The binder, a nanobody, covers a patch of strands and loops on a DUF6984 domain-containing protein from Hymenobacteraceae. Exposed aromatic and aliphatic side chains lie there alongside a largely acidic region.

Target sequence: MTKRPIKEQELNLVKHLLQLTSKLNFDLTKFTTVIELEDGGMGSIRFINNKPARVYGTDLVQVEYIDEDKVPVLITVTIGNHQELFELEFWKVDFGKLLRNPNPSEITIKN

Starting nanobody sequence: QVQLQESGGGSVQAGGSLKLSCAASGRFSDDTQIGWFRQAPGQDREFVATILGLTTTYYADSVKGRFTISRDNAKNTGYLQMNSLKPEDTAVYYCAAKEYIDRNRGVIETYWGQGTQVTVSS

The predicted pose of the binder on its target:
Amino acid sequence: MTKRPIKEQELNLVKHLLQLTSKLNFDLTKFTTVIELEDGGMGSIRFINNKPARVYGTDLVQVEYIDEDKVPVLITVTIGNHQELFELEFWKVDFGKLLRNPNPSEITIKN
Amino acid sequence: QVQLQESGGGSVQAGGSLKLSCAASGRFSDDTQIGWFRQAPGQDREFVATILGLTTTYYADSVKGRFTISRDNAKNTGYLQMNSLKPEDTAVYYCAAKEYIDRNRGVIETYWGQGTQVTVSS
Repeated sequence: MTKRPIKEQELNLVKHLLQLTSKLNFDLTKFTTVIELEDGGMGSIRFINNKPARVYGTDLVQVEYIDEDKVPVLITVTIGNHQELFELEFWKVDFGKLLRNPNPSEITIKN
Repeated sequence: QVQLQESGGGSVQAGGSLKLSCAASGRFSDDTQIGWFRQAPGQDREFVATILGLTTTYYADSVKGRFTISRDNAKNTGYLQMNSLKPEDTAVYYCAAKEYIDRNRGVIETYWGQGTQVTVSS
């Protein structure tokens, strides 16, 4: 997998999701390099750092987006085992590809 | 790598119930996504239900309130309880799973079962 800079849309979405929680203590200037997950085109990314043996820890915040084909997409910011931003995950409920990256205004809170 | 086997399909009268099972050859982790899909003759494959992690579920509107997805990770098995069945539920039902095969590389794979026939007669 190839490292790349985080896209502006991705960063804006992460900023928005973090503001929905009390966990606003992440310095996002340090989370600028990502890899794309091989998730079948759903668009998930992992934040890259130098910490060893990184694994998923917990979900921080989860929201919903309705894609262009009217299929719900669950969007989750996750925390790794070192208490660091781990992934921005897109889960399209029909296992399909993400058709358009959401803007923050298109997000609803999942109850 | 992971093989999925559906069971529990069959014929039932409208209003009846069936419980489908999806047994995996490997271990489901807590982050494995399990889904059920169906395909009627001449139709595209349709999403039915999914469970992400242990508790997050979503259902197609056509089955909401009648079907319940669940999982038992100790048995490496997913389930679809189908109640109040209607003739329009007649289809081949497929189990699917999505999971990491290499967490360090972030590689996620999707696996599909072979399908099980559900026939609901009026």

Structures and binding effects here are model predictions, and experiments might show otherwise. Numbering runs sequentially along each chain, without an antibody scheme.

At the outset, the target's Trp91, Val93 and Phe95 meet side chains from the nanobody's CDR loops and framework, while CDR3 also reaches target Glu38, Arg46, Glu87 and Glu89. Each round modifies, and is compared with, the best design so far, called the parent sequence.

## Round 1: Y58D and R103K

The binder's Tyr58, in CDR2, rests on target Pro72 and Val93. Its Arg103, in CDR3, makes a backbone hydrogen bond to target Arg46, near that residue's like charge. With both replaced, predicted binding is sharply reduced. The model cannot place the variant reliably, so its contacts are unknown. Lysine preserves the charge, making the lost ring a plausible but unproven cause.

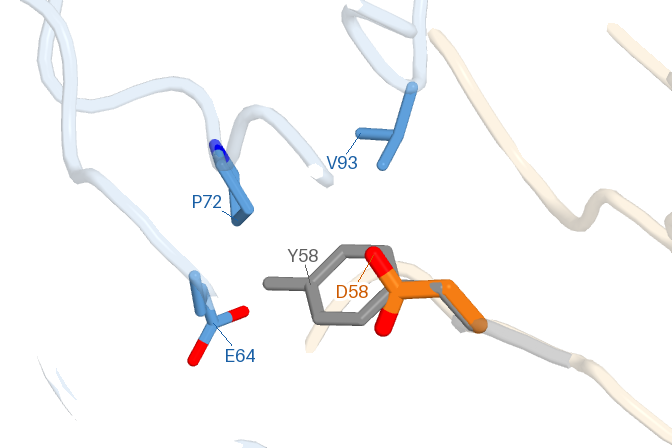
Y58D overlaid on the parent's pose near Glu64, Pro72 and Val93, with the old side chain gray, the new one orange and target residues blue. Dashes in these pictures mark polar contacts in a single prediction; the discussion ignores those that don't recur across predictions.

## Round 2: A96W and R103E

Ala96, at the base of CDR3, touches target Phe95, and binder Arg103 lies beside target Arg46. This pair ranks far worse, again without a dependable pose. Tryptophan may be too large for the site, or glutamate may be repelled by the target's acidic residues.

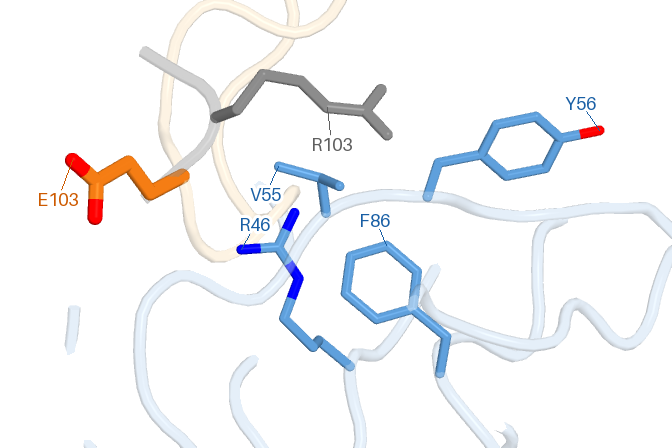
R103E overlaid on the parent's pose near target Arg46, Val55, Tyr56 and Phe86.

## Round 3: G35I

Gly35 of CDR1 only grazes target Phe95. Isoleucine here brings a predicted loss. It does pack against Phe95, but binder Gly106 and Ile108 lose their backbone hydrogen bonds to target Glu38. The added bulk may shift how CDR3 sits.

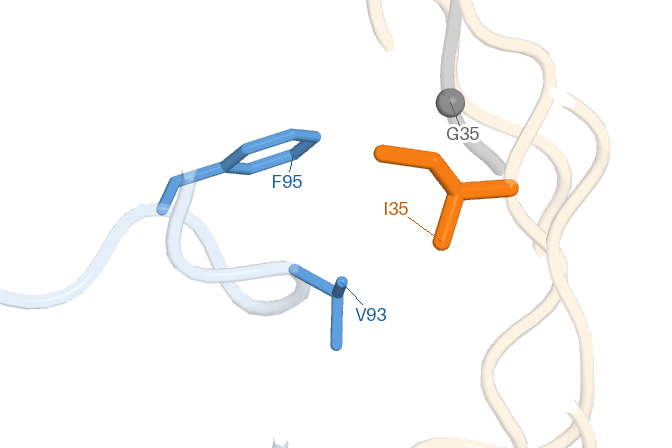
G35I with target Val93 and Phe95.

## Round 4: Q33L and A96V

Gln33 of CDR1 hydrogen-bonds to target Trp91 and packs on both it and Phe95, which binder Ala96 also touches. Predicted binding is essentially unchanged, and the parent sequence stays. Leu33 gives up the hydrogen bond but adds contact with target Val93, while Val96 still meets Phe95. Extra nonpolar packing may offset the lost polar contact.

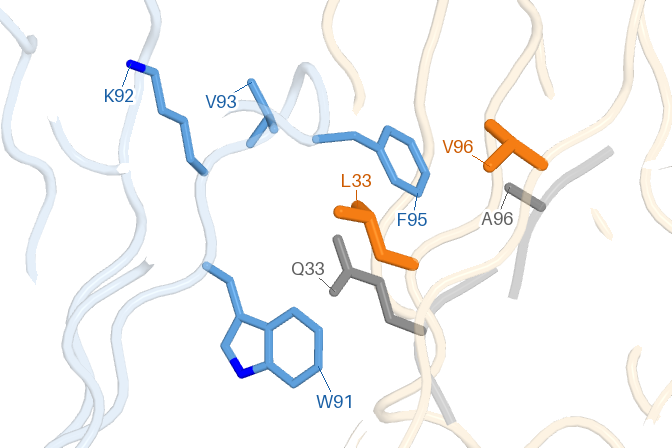
Q33L and A96V with target Trp91, Lys92, Val93 and Phe95.

## Round 5: Y58I and V107T

Binder Tyr58 covers target Pro72 and Val93, and Val107 of CDR3 leans on target Glu38. The variant is less likely to bind, by the model. Ile58 keeps Pro72 but exchanges Val93 for Leu74, and Thr107 hydrogen-bonds to Glu38. That bond may not repay the loss of the broad ring, though either replacement could be responsible.

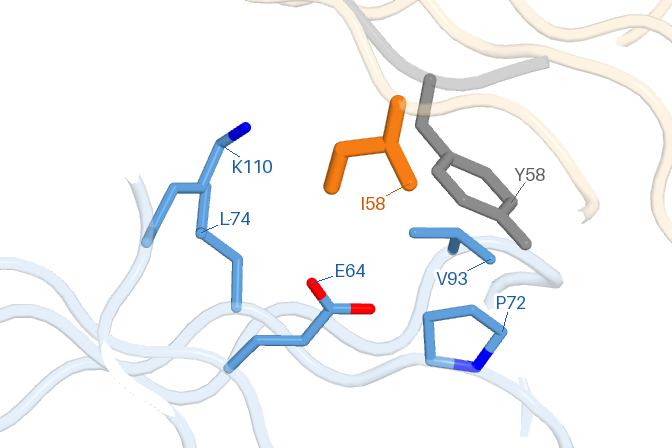
Y58I among target Glu64, Pro72, Leu74, Val93 and Lys110.

## Round 6: V107L and T110I

In CDR3, Val107 contacts target Glu38 and Thr110 contacts target Phe95. The double replacement ranks about level with the parent sequence and is not retained. Both new side chains keep the same partners. Binder Arg105 gains a salt bridge to Glu38 while Gly106 loses its backbone bond there, changes that may cancel.

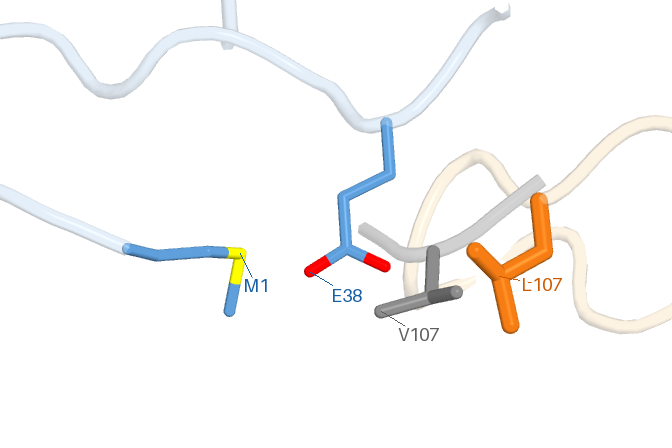
V107L beside target Met1 and Glu38.

## Round 7: V107F

Binder Val107, lying against target Glu38, now becomes aromatic. Predicted binding is reduced. Phe107 still packs on Glu38, but binder Gln33 loses its hydrogen bond to target Trp91. A large ring probably gains little beside a carboxylate and may disturb the fit elsewhere.

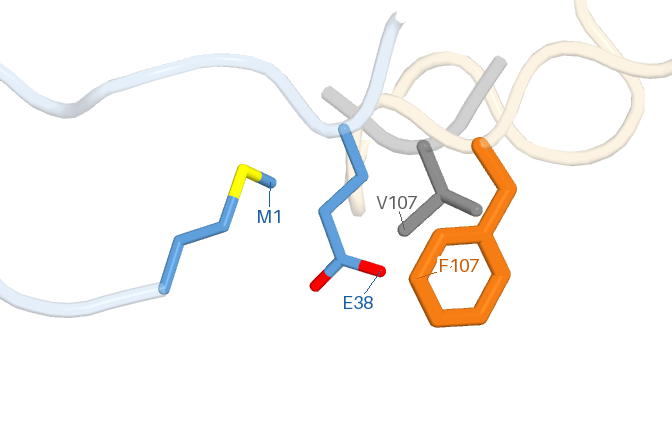
V107F beside target Met1 and Glu38.

## Round 8: T50L and Y58V

Both positions are in CDR2, where Thr50 touches target Trp91 and Tyr58 touches target Pro72 and Val93. The result is a large predicted loss, with no trustworthy pose. Leucine could crowd Trp91, and valine may be too short to cover the tyrosine's patch.

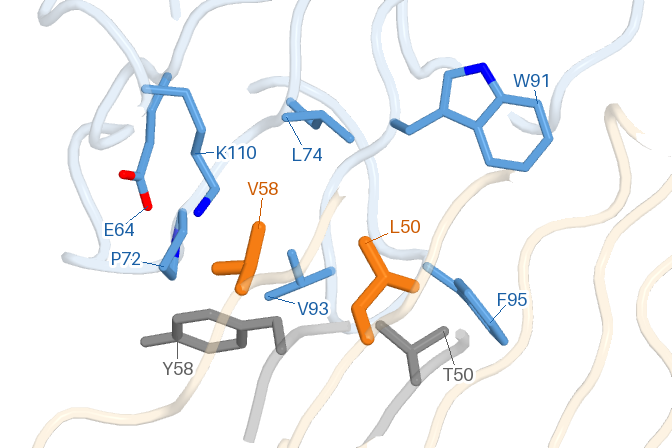
T50L and Y58V with target Pro72, Leu74, Trp91, Val93 and Phe95.

## Round 9: V107I

This replacement adds a methylene to binder Val107, next to target Glu38. The variant ranks better and becomes the parent sequence. Ile107 itself hardly reaches Glu38. Binder Asn104 gains packing on target Val55, while a few contacts lapse, including Gly106's backbone bond to Glu38. The contacts do not clearly explain the gain, though a nonpolar, β-branched residue may suit the loop's shape.

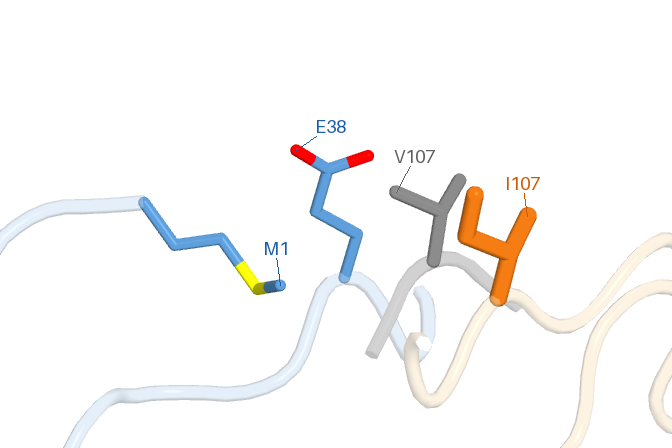
V107I beside target Met1 and Glu38.

## Round 10: Y58E and N104W

In the new parent sequence, Tyr58 hydrogen-bonds to target Glu64 besides covering Pro72 and Val93. Asn104 of CDR3 touches target Val55 and bonds through its backbone to Arg46. The model rates this variant less likely to bind. Glu58 forms a salt bridge with target Lys110, but loses Val93 and brings its negative charge close to Glu64. Trp104 keeps only the Val55 contact. Repulsion and the lost bonds may all contribute.

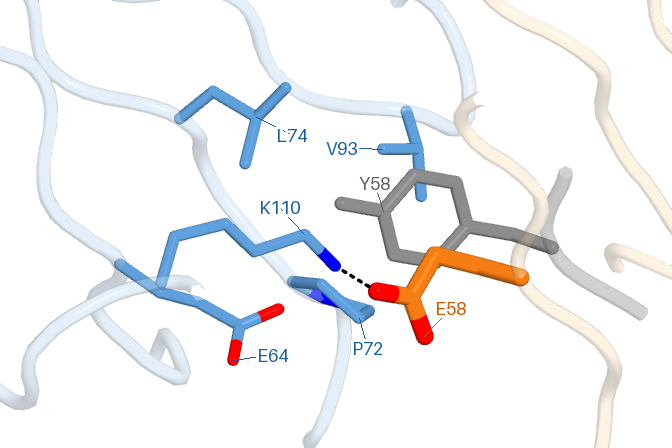
Y58E among target Glu64, Pro72, Leu74, Val93 and Lys110.

## Round 11: Q33W and A96L

Binder Gln33 packs on target Trp91 and Phe95 and now hydrogen-bonds to both Trp91 and the Val93 backbone. Binder Ala96 adjoins Phe95. Enlarging the two lowers predicted binding substantially. Trp33 reaches target Leu74 but makes neither hydrogen bond, and Leu96 stays on Phe95. Since the smaller pair in round 4 is tolerated, crowding is a likely cause.

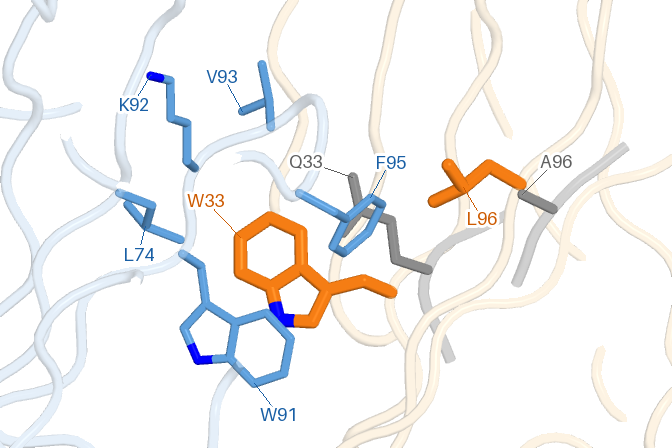
Q33W and A96L with target Leu74, Trp91, Val93 and Phe95.

## Round 12: Q33L and Y100V

Binder Gln33, with its bonds to target Trp91 and Val93, is replaced together with Tyr100 of CDR3, which hydrogen-bonds to target Glu89 and packs on Trp91. The variant ranks much worse. Both new residues touch Trp91, but those hydrogen bonds are gone. Leu33 is tolerated in round 4, which points toward the missing tyrosine, although the background there differs.

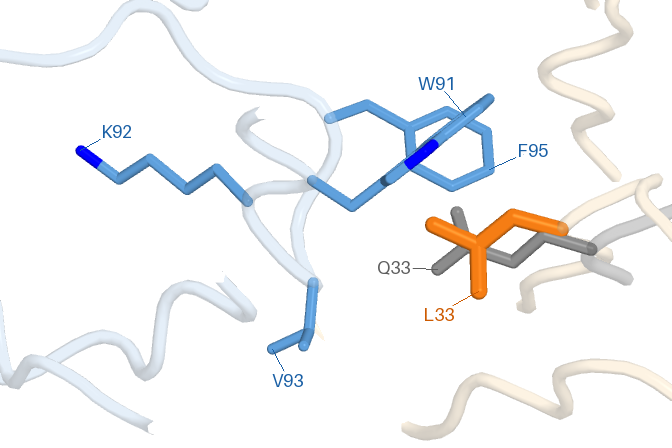
Q33L with target Trp91, Lys92, Val93 and Phe95.

## Round 13: K98R and R105S

In CDR3, Lys98 lies against target Met42, Trp91 and Phe95, whereas Arg105 only brushes target Met1, Leu37 and Arg46. Predicted binding is improved, and both replacements carry forward. Arg98 preserves the packing and adds a hydrogen bond to the backbone of target Lys92. Ser105 makes little contact but removes a positive charge near Arg46. Either change could supply the gain.

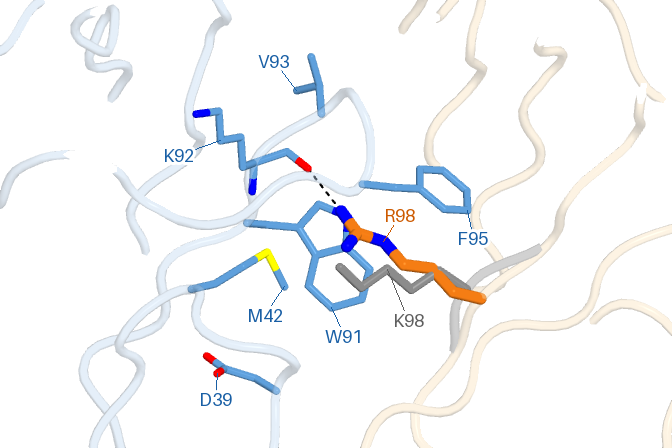
K98R with target Met42, Trp91, Lys92 and Phe95.

## Round 14: R98N and N104L

Binder Arg98 spans target Met42, Trp91 and Phe95 and bonds to Lys92, while binder Asn104 meets target Val55 and Arg46. A large predicted loss follows their replacement. Asn98 reaches neither Met42 nor Lys92, and Leu104 keeps the backbone bond to Arg46 but leaves Val55. Position 98 probably needs length, although its effect is not isolated.

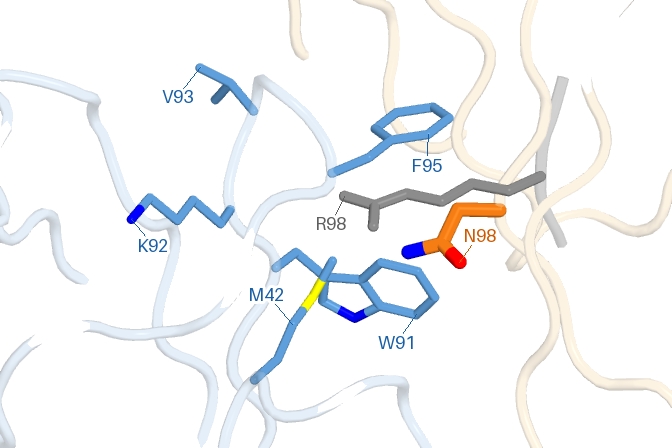
R98N with target Met42, Trp91, Lys92 and Phe95.

## Round 15: R103Y

By now, binder Arg103 forms salt bridges with target Glu87 and Glu89, packs on Tyr56 and retains its backbone bond to Arg46. Tyrosine in its place ranks worse. It keeps that bond, touches target Val55 and Phe86 and hydrogen-bonds to the Tyr56 backbone, but the salt bridges disappear. Pairing with the glutamates seems to outweigh any repulsion from Arg46.

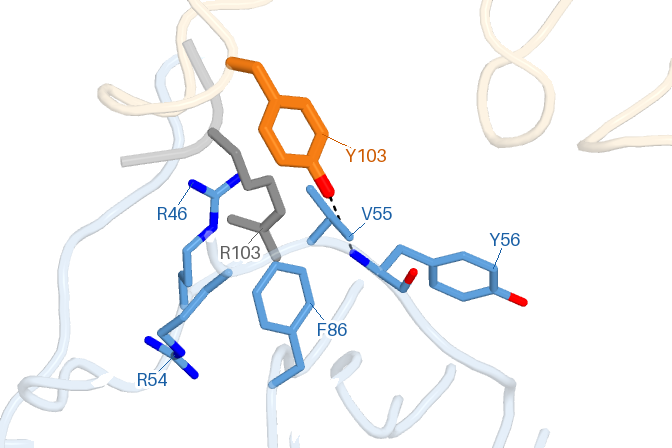
R103Y near target Arg46, Val55, Tyr56 and Phe86, with the old binder overlaid on the new pose.

## Round 16: T56N and I108V

Thr56 of CDR2 scarcely contacts target Lys110. Ile108 of CDR3 packs on target Asp39 and Trp91 and pairs backbone to backbone with Glu38. The variant is more likely to bind, by the model, and both replacements are kept. Val108 preserves these interactions, and Asn56 only skims target Leu74 and Lys110, so the contacts leave the gain unexplained.

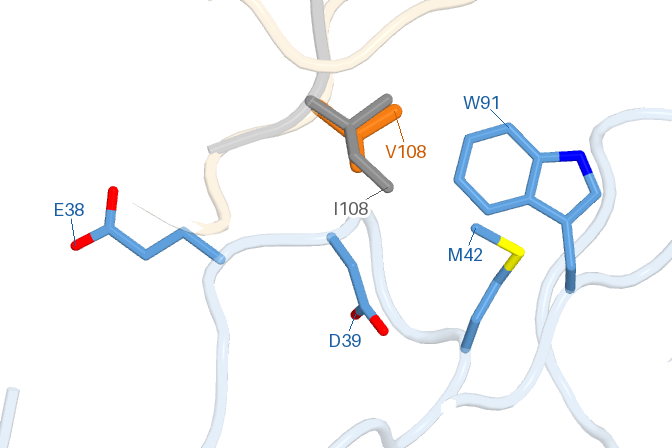
I108V with target Glu38, Asp39, Met42 and Trp91.

## Final design and target preferences

The best design overall carries T56N, K98R, R105S, V107I and I108V. It ranks far better than the start, and its interface is predicted with confidence.

Final nanobody sequence: QVQLQESGGGSVQAGGSLKLSCAASGRFSDDTQIGWFRQAPGQDREFVATILGLTNTYYADSVKGRFTISRDNAKNTGYLQMNSLKPEDTAVYYCAAREYIDRNSGIVETYWGQGTQVTVSS

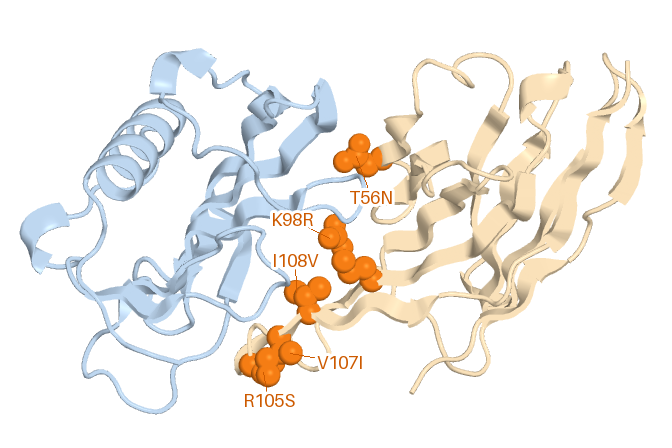
The final complex, with the target pale blue, the binder pale orange and side chains that differ from the start as orange spheres.

The predictions favor close coverage of target Trp91, Val93 and Phe95, combined with hydrogen bonds to that segment. On the binder, Gln33 and a long Arg98 provide both, supported by Phe37, Thr50, Leu52, Ala96 and Thr110. Tyrosine appears suited to position 58, over target Pro72 and Val93, and to position 100, between target Trp91 and Glu89, though neither is tested alone.

Farther along CDR3, the model prefers Arg103 facing target Glu87 and Glu89, with Asn104 against target Val55 and Arg46. It also favors isoleucine at 107 and a compact aliphatic residue at 108, whose backbone pairs with target Glu38.

The predictions argue against isoleucine at binder position 35, phenylalanine at 107 and tyrosine at 103. Paired replacements also suggest avoiding bulk at 33 and 96, shorter side chains at 98 and 100, and acidic or aliphatic residues at 58.